The target is a DUF6966 domain-containing protein from Flavobacteriaceae.

Target sequence: MKQILQDILEILKTVGERQWIPVFENFILGMEISKSKELKKNIRMIYGGVGSFNDLVLYQNGQLCHKENTMLDELRRKLFKRITE

Starting nanobody, numbered sequentially along the chain: DVQLQESGGGSVQAGGSLTLSCTASGLISGRYLMGWYRQAPGKERELIATITDDGAAFYKDSVQGRFIITRDNTGDNTKSTVTLQMNRLKPEDTAVYYCNTIILSRGTQTWGQGTRVTVSS

Backbone model:
Amino acid sequence: MKQILQDILEILKTVGERQWIPVFENFILGMEISKSKELKKNIRMIYGGVGSFNDLVLYQNGQLCHKENTMLDELRRKLFKRITE
Amino acid sequence: DVQLQESGGGSVQAGGSLTLSCTASGLISGRYLMGWYRQAPGKERELIATITDDGAAFYKDSVQGRFIITRDNTGDNTKSTVTLQMNRLKPEDTAVYYCNTIILSRGTQTWGQGTRVTVSS
Repeated sequence: MKQILQDILEILKTVGERQWIPVFENFILGMEISKSKELKKNIRMIYGGVGSFNDLVLYQNGQLCHKENTMLDELRRKLFKRITE
Repeated sequence: DVQLQESGGGSVQAGGSLTLSCTASGLISGRYLMGWYRQAPGKERELIATITDDGAAFYKDSVQGRFIITRDNTGDNTKSTVTLQMNRLKPEDTAVYYCNTIILSRGTQTWGQGTRVTVSS
């Protein structure tokens, strides 16, 4: 799970998606100190409808980031599977 | 909109203690995080402590055991006050400290103005 969170954070940094960077910094901190249900509960909160992390599409300079969005879609699915087990 | 009021800070000798406070107002129901970042001269801002709306606390290794983040939701569901008790302070703790809130469902962030902490050897 930690590697998935780190990979997501790196994609967000690469494309300059500043809104979600602090969210994943907080999740990674939770991995280092606690492995509790509280971390999974927090992560579940970002999977919702309009305006949530699940709705996020990556752009850089107004251009759709095709490769990064494909990578993010896969990581987003893997993360969801890990927190719903 | 969330609004933050920070207080505390100042100068102390190494080994001393300081308490920072941050009150967030305009919070809506839902899961949110409040936390403290710091930025030392010439360094990037770093997350050092976070606390959930139900009181679970997480710390960076460099402050674990010395800093304590606590939360007080006194009587008003639209306000939350978070306190960072900083003990056994070291010169390397010298930084500007920023309070931050995150509403998890949308990733919405609010940042404080920053509070200077100086620790003398």

All structures and binding effects described here are computed predictions, not experimental findings.

## Variant 1: S105T

Ser105, in the binder's CDR3, only grazes Trp20, Met45, Gly51 and Ser52 of the target. The S105T variant's affinity is estimated to be close to that of the starting design, which remains the current lead. Threonine's extra methyl group adds no firm contact.

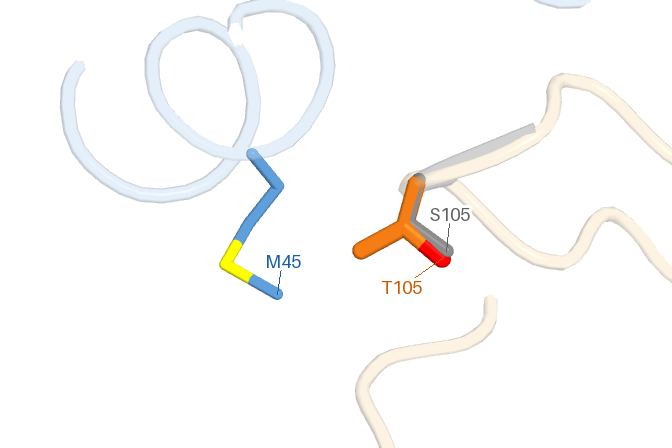
S105T beside target Met45, with the old side chain in gray, the new one in orange and the target in blue. The close-ups each come from a single predicted structure, whose polar contacts are dashed; only those that persist from model to model count as bonds in the text.

## Variant 2: S105A

S105A removes the hydroxyl from the same loosely engaged serine. Predicted affinity shows no real departure from the current lead, which is kept. Alanine brushes the same four target residues, suggesting that the hydroxyl contributes little.

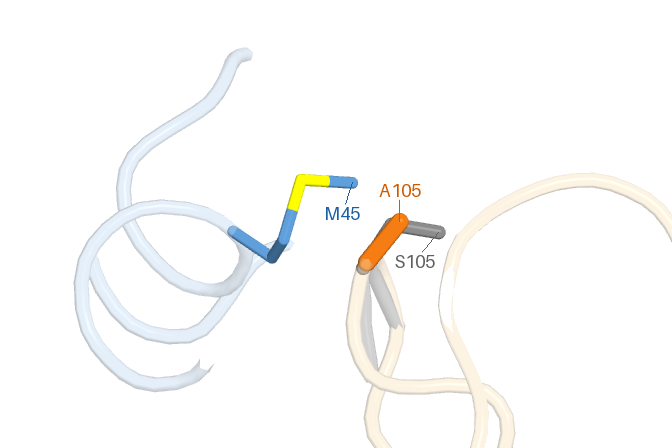
S105A beside target Met45.

## Variant 3: R31P+S105T+G107D

Arg31, in CDR1, forms a salt bridge with target Glu38, hydrogen-bonds to Asn42 and lies against Lys41 and Met45. In CDR3, Ser105 is peripheral and Gly107 skims target Gln19, Trp20 and Val23. Following R31P+S105T+G107D, the target is predicted to be bound far worse than by the current lead.

Pro31 and Thr105 touch only Met45. Asp107 hydrogen-bonds to Gln19 and meets Trp20, but the binder's Arg106 and Gln109 lose hydrogen bonds in that region. Since S105T alone is neutral, losing arginine's polar contacts or placing a charge beside Trp20 is the likelier cause.

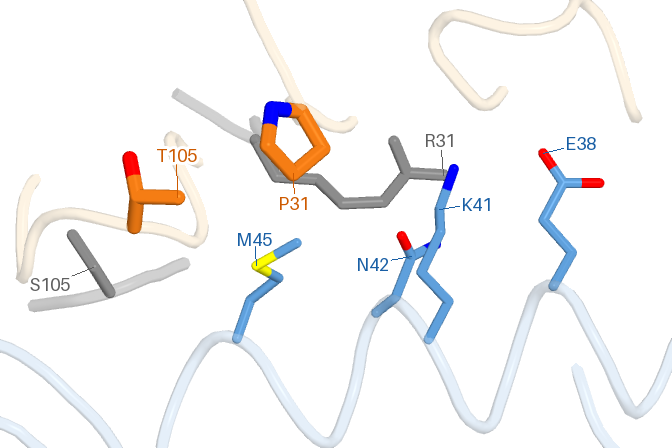
R31P and S105T with target Glu38, Lys41, Asn42 and Met45.

## Variant 4: R106H

Arg106, in CDR3, engages target Gln19 through a backbone hydrogen bond. The R106H variant's affinity is estimated to match that of the current lead, which stays. Histidine preserves that bond, adds one to the backbone of target Val50 and rests against Gly51. The arginine side chain thus appears replaceable.

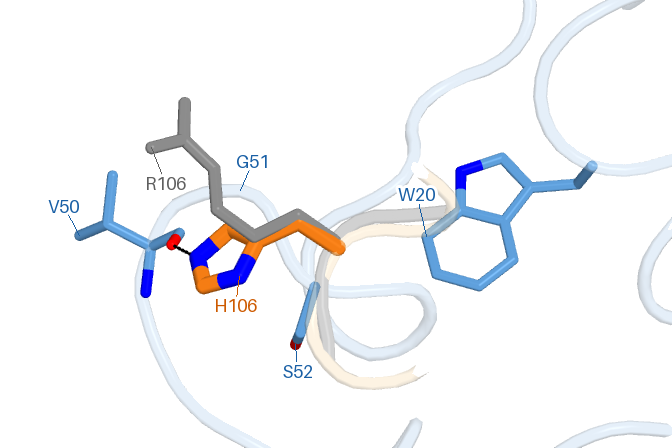
R106H with target Trp20, Val50, Gly51 and Ser52.

## Variant 5: G107A

G107A adds a methyl group where glycine scarcely reaches target Gln19, Trp20 and Val23. Predicted affinity improves, and this variant becomes the current lead. Ala107 packs against Gln19 and Trp20, probably filling a small space with nonpolar surface. It may also stiffen the loop.

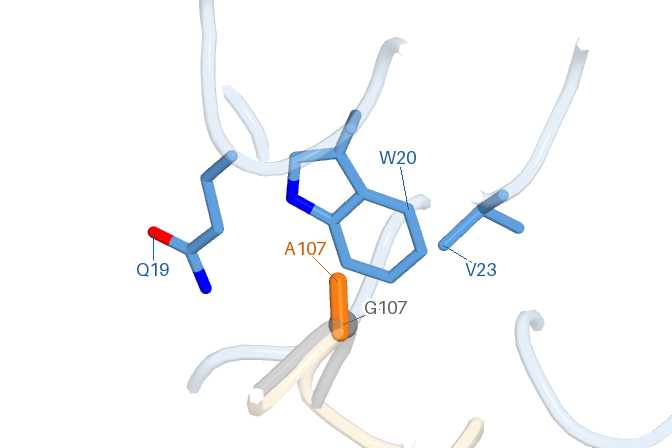
G107A with target Gln19, Trp20 and Val23.

## Variant 6: D54H

In the current lead, Asp54 of CDR2 lies near the like-charged target Glu38 and forms a salt bridge with Lys41. Following D54H, the target is expected to be bound about as well as before, and the substitution is not retained. His54 makes only glancing contact with Glu38. Relief of the repulsion may offset the lost salt bridge.

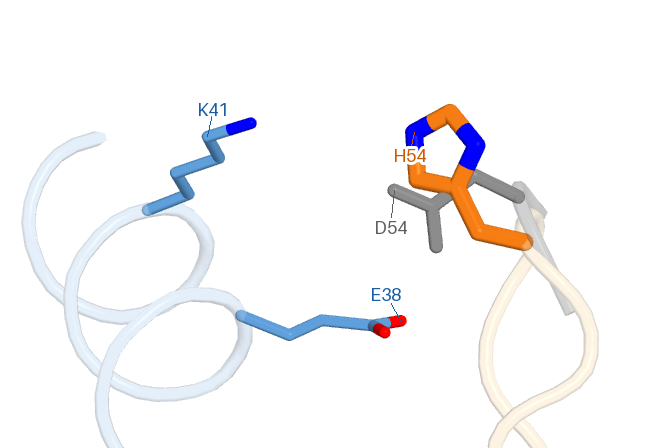
D54H with target Glu38 and Lys41.

## Variant 7: A56I+F58Y+A107I

In CDR2, Ala56 hardly reaches target Glu38, while Phe58 covers Leu29, Gly30 and Ile33. Ala107 sits against target Gln19 and Trp20. The A56I+F58Y+A107I variant's affinity is estimated to be lower than that of the current lead.

Ile56 meets Glu38, Tyr58 loses Ile33, and Ile107 extends to Val23 and Ile46. However, the binder's Arg106 loses its bond to Gln19 and Leu104 leaves Met45. A bulky residue at 107 may displace CDR3, although its effect is not isolated here.

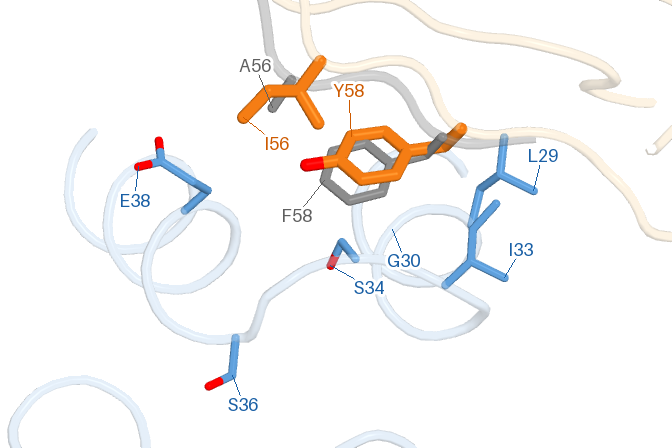
F58Y and A56I with target Leu29, Gly30, Ile33, Ser34, Ser36 and Glu38.

## Variant 8: A107S

A107S adds a hydroxyl to the methyl group that lies against target Gln19 and Trp20. Predicted affinity declines sharply from the current lead. Ser107 keeps both contacts and bonds to the Gln19 backbone, while the binder's Tyr37 loses its hydrogen bond to target Asn26 and Leu104 loses Met45. The new bond may not repay the cost of stripping water from a hydroxyl beside tryptophan.

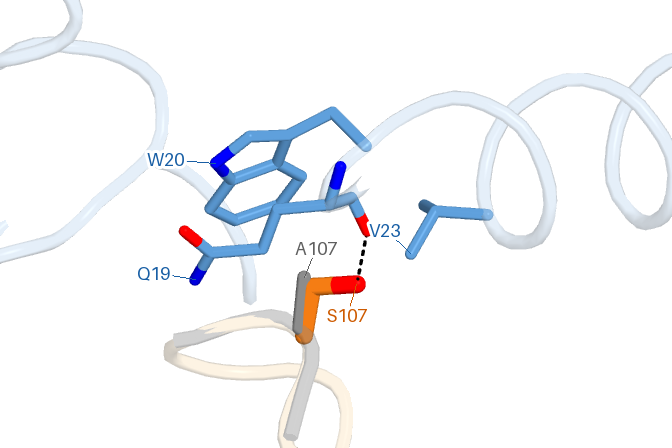
A107S with target Gln19, Trp20 and Val23.

## Variant 9: T50S

Thr50, in CDR2, hydrogen-bonds to target Asn26. Following T50S, the target is predicted to be bound as well as by the current lead, which is unchanged. Serine maintains the bond, so the methyl group seems dispensable.

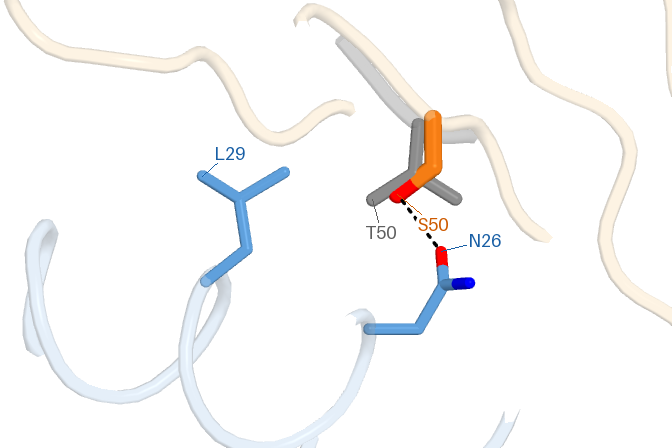
T50S with target Asn26 and Leu29.

## Variant 10: L33F

Leu33, in CDR1, rests on target Asn26. The L33F variant's affinity is estimated to be similar to that of the current lead, so leucine stays. The ring additionally reaches target Phe27 and Asn42, but the binder's Leu104 loses Phe27 and Arg31 no longer packs against Lys41. Contact appears to be redistributed without net gain.

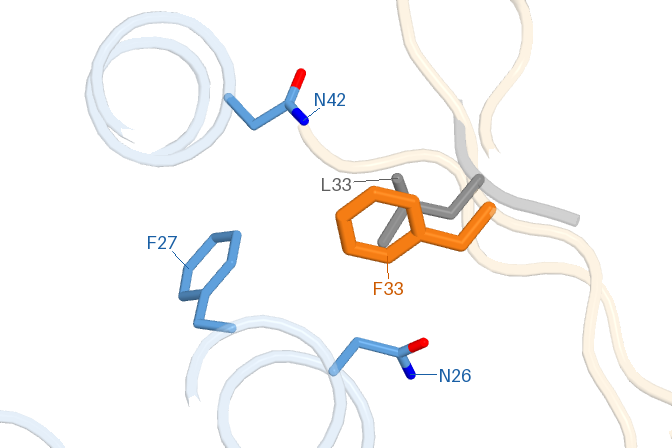
L33F with target Asn26, Phe27 and Asn42.

## Variant 11: R31H+A56G+I102M

Arg31 here hydrogen-bonds to target Asn42 and lies along Met45 and the like-charged Lys41. Ala56 grazes target Glu38, and Ile102 of CDR3 covers Pro22 and Val23. With R31H+A56G+I102M, predicted affinity falls far below that of the current lead.

His31 keeps Asn42 and Met45 but not Lys41, Gly56 and Met102 retain their predecessors' partners, and the binder's Arg106 leaves Gly51. These modest changes do not explain so large a decline.

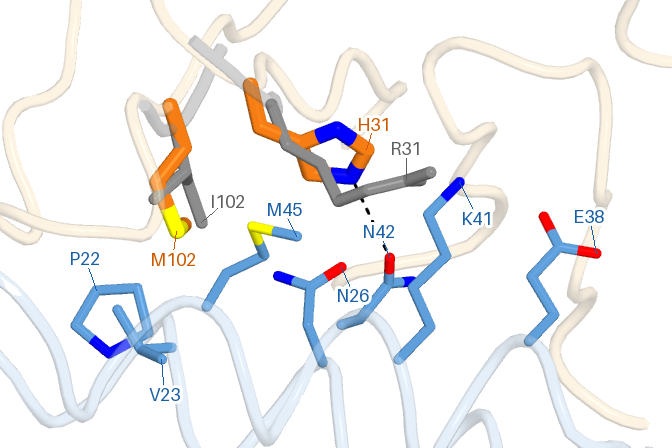
R31H and I102M with target Pro22, Val23, Asn26, Glu38, Lys41, Asn42 and Met45.

## Variant 12: R31F

R31F places an aromatic ring where arginine contacts target Lys41, Asn42 and Met45. Following this substitution, the target is predicted to be bound worse than by the current lead. Phe31 touches only Met45, and the binder's Ile102 loses Val23. The ring cannot replace the hydrogen bond to Asn42, which may matter in this setting.

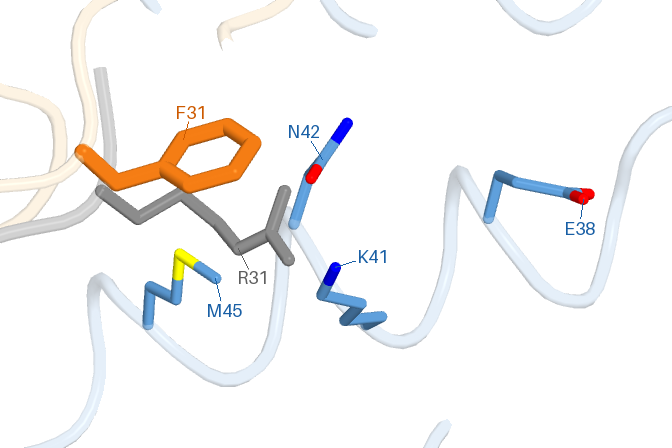
R31F with target Glu38, Lys41, Asn42 and Met45.

## Variant 13: T52Y+D53S+S105A

In CDR2, Thr52 just brushes target Asn42 and Asp53 has no stable partner, while Ser105 remains at the edge of the interface. The T52Y+D53S+S105A variant's affinity is estimated to be higher, and it becomes the current lead, carrying G107A forward.

Tyr52 packs against target Glu38 and Leu39, and Ser53 hydrogen-bonds to Glu38, with one less negative charge near that glutamate. Ala105 remains peripheral and was neutral earlier, so the CDR2 pair probably supplies the gain, although the two cannot be separated.

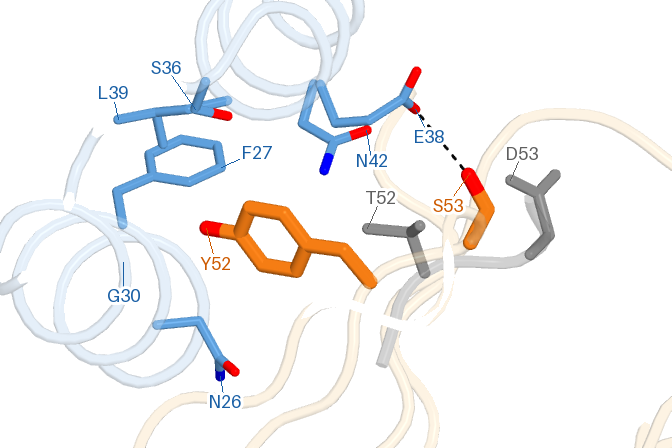
T52Y and D53S with target Asn26, Phe27, Gly30, Ser36, Glu38, Leu39 and Asn42.

## Variant 14: R31F+A56V+F58Y

In this lead, Arg31 forms a salt bridge with target Glu38 and contacts Lys41, Asn42 and Met45. Ala56 has no stable partner, and Phe58 covers target Leu29, Gly30 and Ile33. Predicted affinity for R31F+A56V+F58Y is essentially unchanged, and the current lead stands.

Phe31 packs against Asn42 and Met45, Val56 meets Glu38, and Tyr58 adds Lys35. The binder's Tyr52 shifts from Glu38 and Leu39 to Asn42. The new packing may compensate for arginine's lost bonds, so the cost of R31F seems to depend on its surroundings.

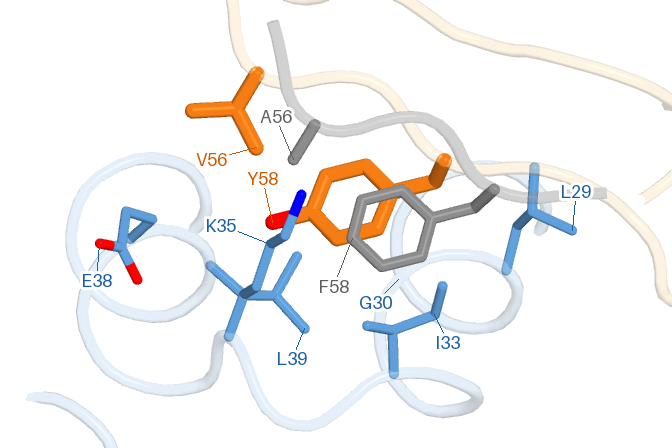
F58Y and A56V with target Leu29, Gly30, Ile33, Lys35, Glu38 and Leu39.

## Variant 15: Y52T+I102V+A107G

Tyr52 lies against target Glu38 and Leu39, Ile102 against Pro22 and Val23, and Ala107 against Gln19 and Trp20. Following Y52T+I102V+A107G, the target is expected to be bound worse than by the current lead.

Thr52 loses Leu39, Val102 loses Pro22, and Gly107 makes only faint contact. Reduced packing plausibly explains the decline, consistent with the earlier advantage of alanine over glycine, but the individual costs are unresolved.

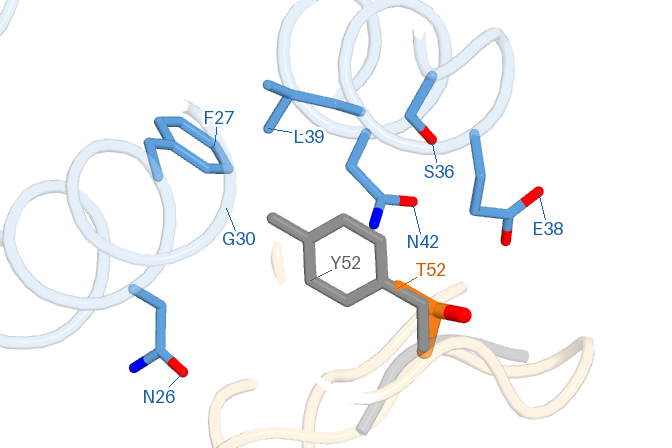
Y52T with target Asn26, Phe27, Gly30, Ser36, Glu38, Leu39 and Asn42.

## Variant 16: L33F

L33F again enlarges the leucine that rests on target Asn26, now with Tyr52 and Ser53 present in the binder. The variant's affinity is estimated to be lower than that of the current lead. Phe33 gains target Phe27, but Tyr52 and Ser53 both lose Glu38, and Leu104 loses Ile46. The previously tolerated ring seems to disturb the remodelled CDR2 contacts.

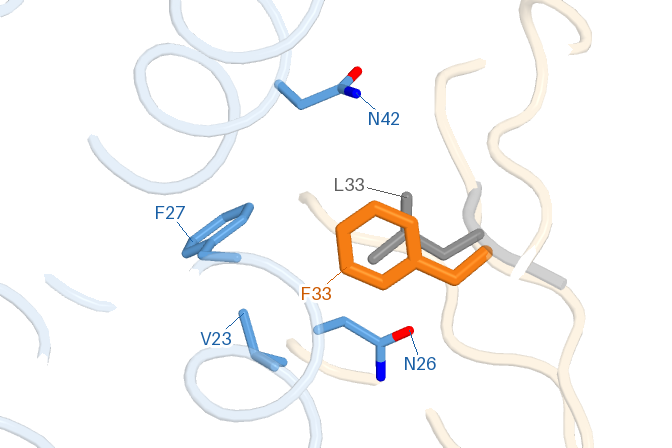
L33F with target Val23, Asn26, Phe27 and Asn42.

## The final design and the target's preferences

The best design overall is variant 13, T52Y+D53S+S105A+G107A relative to the start. It has higher predicted affinity than the starting nanobody and a confidently modelled interface.

Final sequence: DVQLQESGGGSVQAGGSLTLSCTASGLISGRYLMGWYRQAPGKERELIATIYSDGAAFYKDSVQGRFIITRDNTGDNTKSTVTLQMNRLKPEDTAVYYCNTIILARATQTWGQGTRVTVSS

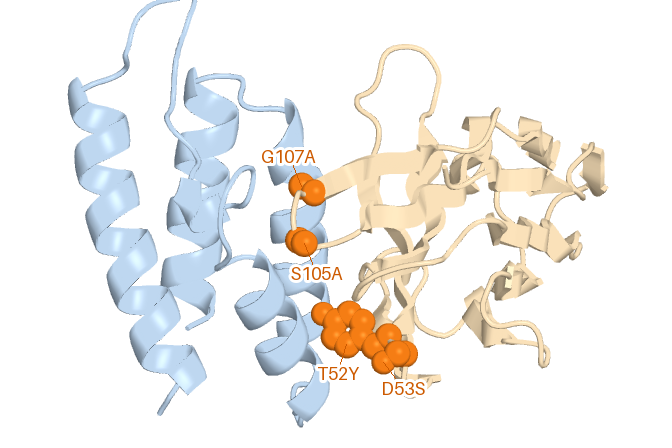
The final complex, with the target in pale blue, the binder in pale orange and the side chains that differ from the start as orange spheres.

The predictions favor close nonpolar packing from CDR3 onto the target's helices: a small alanine at 107 against Gln19 and Trp20, Ile102 over Pro22 and Val23, and Leu104 against Phe27, Asn42, Met45 and Ile46. Around target Glu38, they favor an aromatic residue at binder position 52 paired with a small, neutral hydrogen-bond donor at 53. Arg31 is the safest choice for spanning Glu38 to Met45, although phenylalanine is tolerated in one combination.

Target Asn26 is met by the hydroxyls of framework Tyr37 and of threonine or serine at 50, while the binder's Leu47 and Phe58 cover the surface around Leu29. Binder positions 54, 105 and 106 accept the single substitutions tried, without predicted benefit.

The predictions argue against serine or glycine at 107 and, less conclusively, against charge or bulk there. They also disfavor phenylalanine at 33 once Tyr52 and Ser53 are in place, and more generally any new contact that comes at the expense of established ones.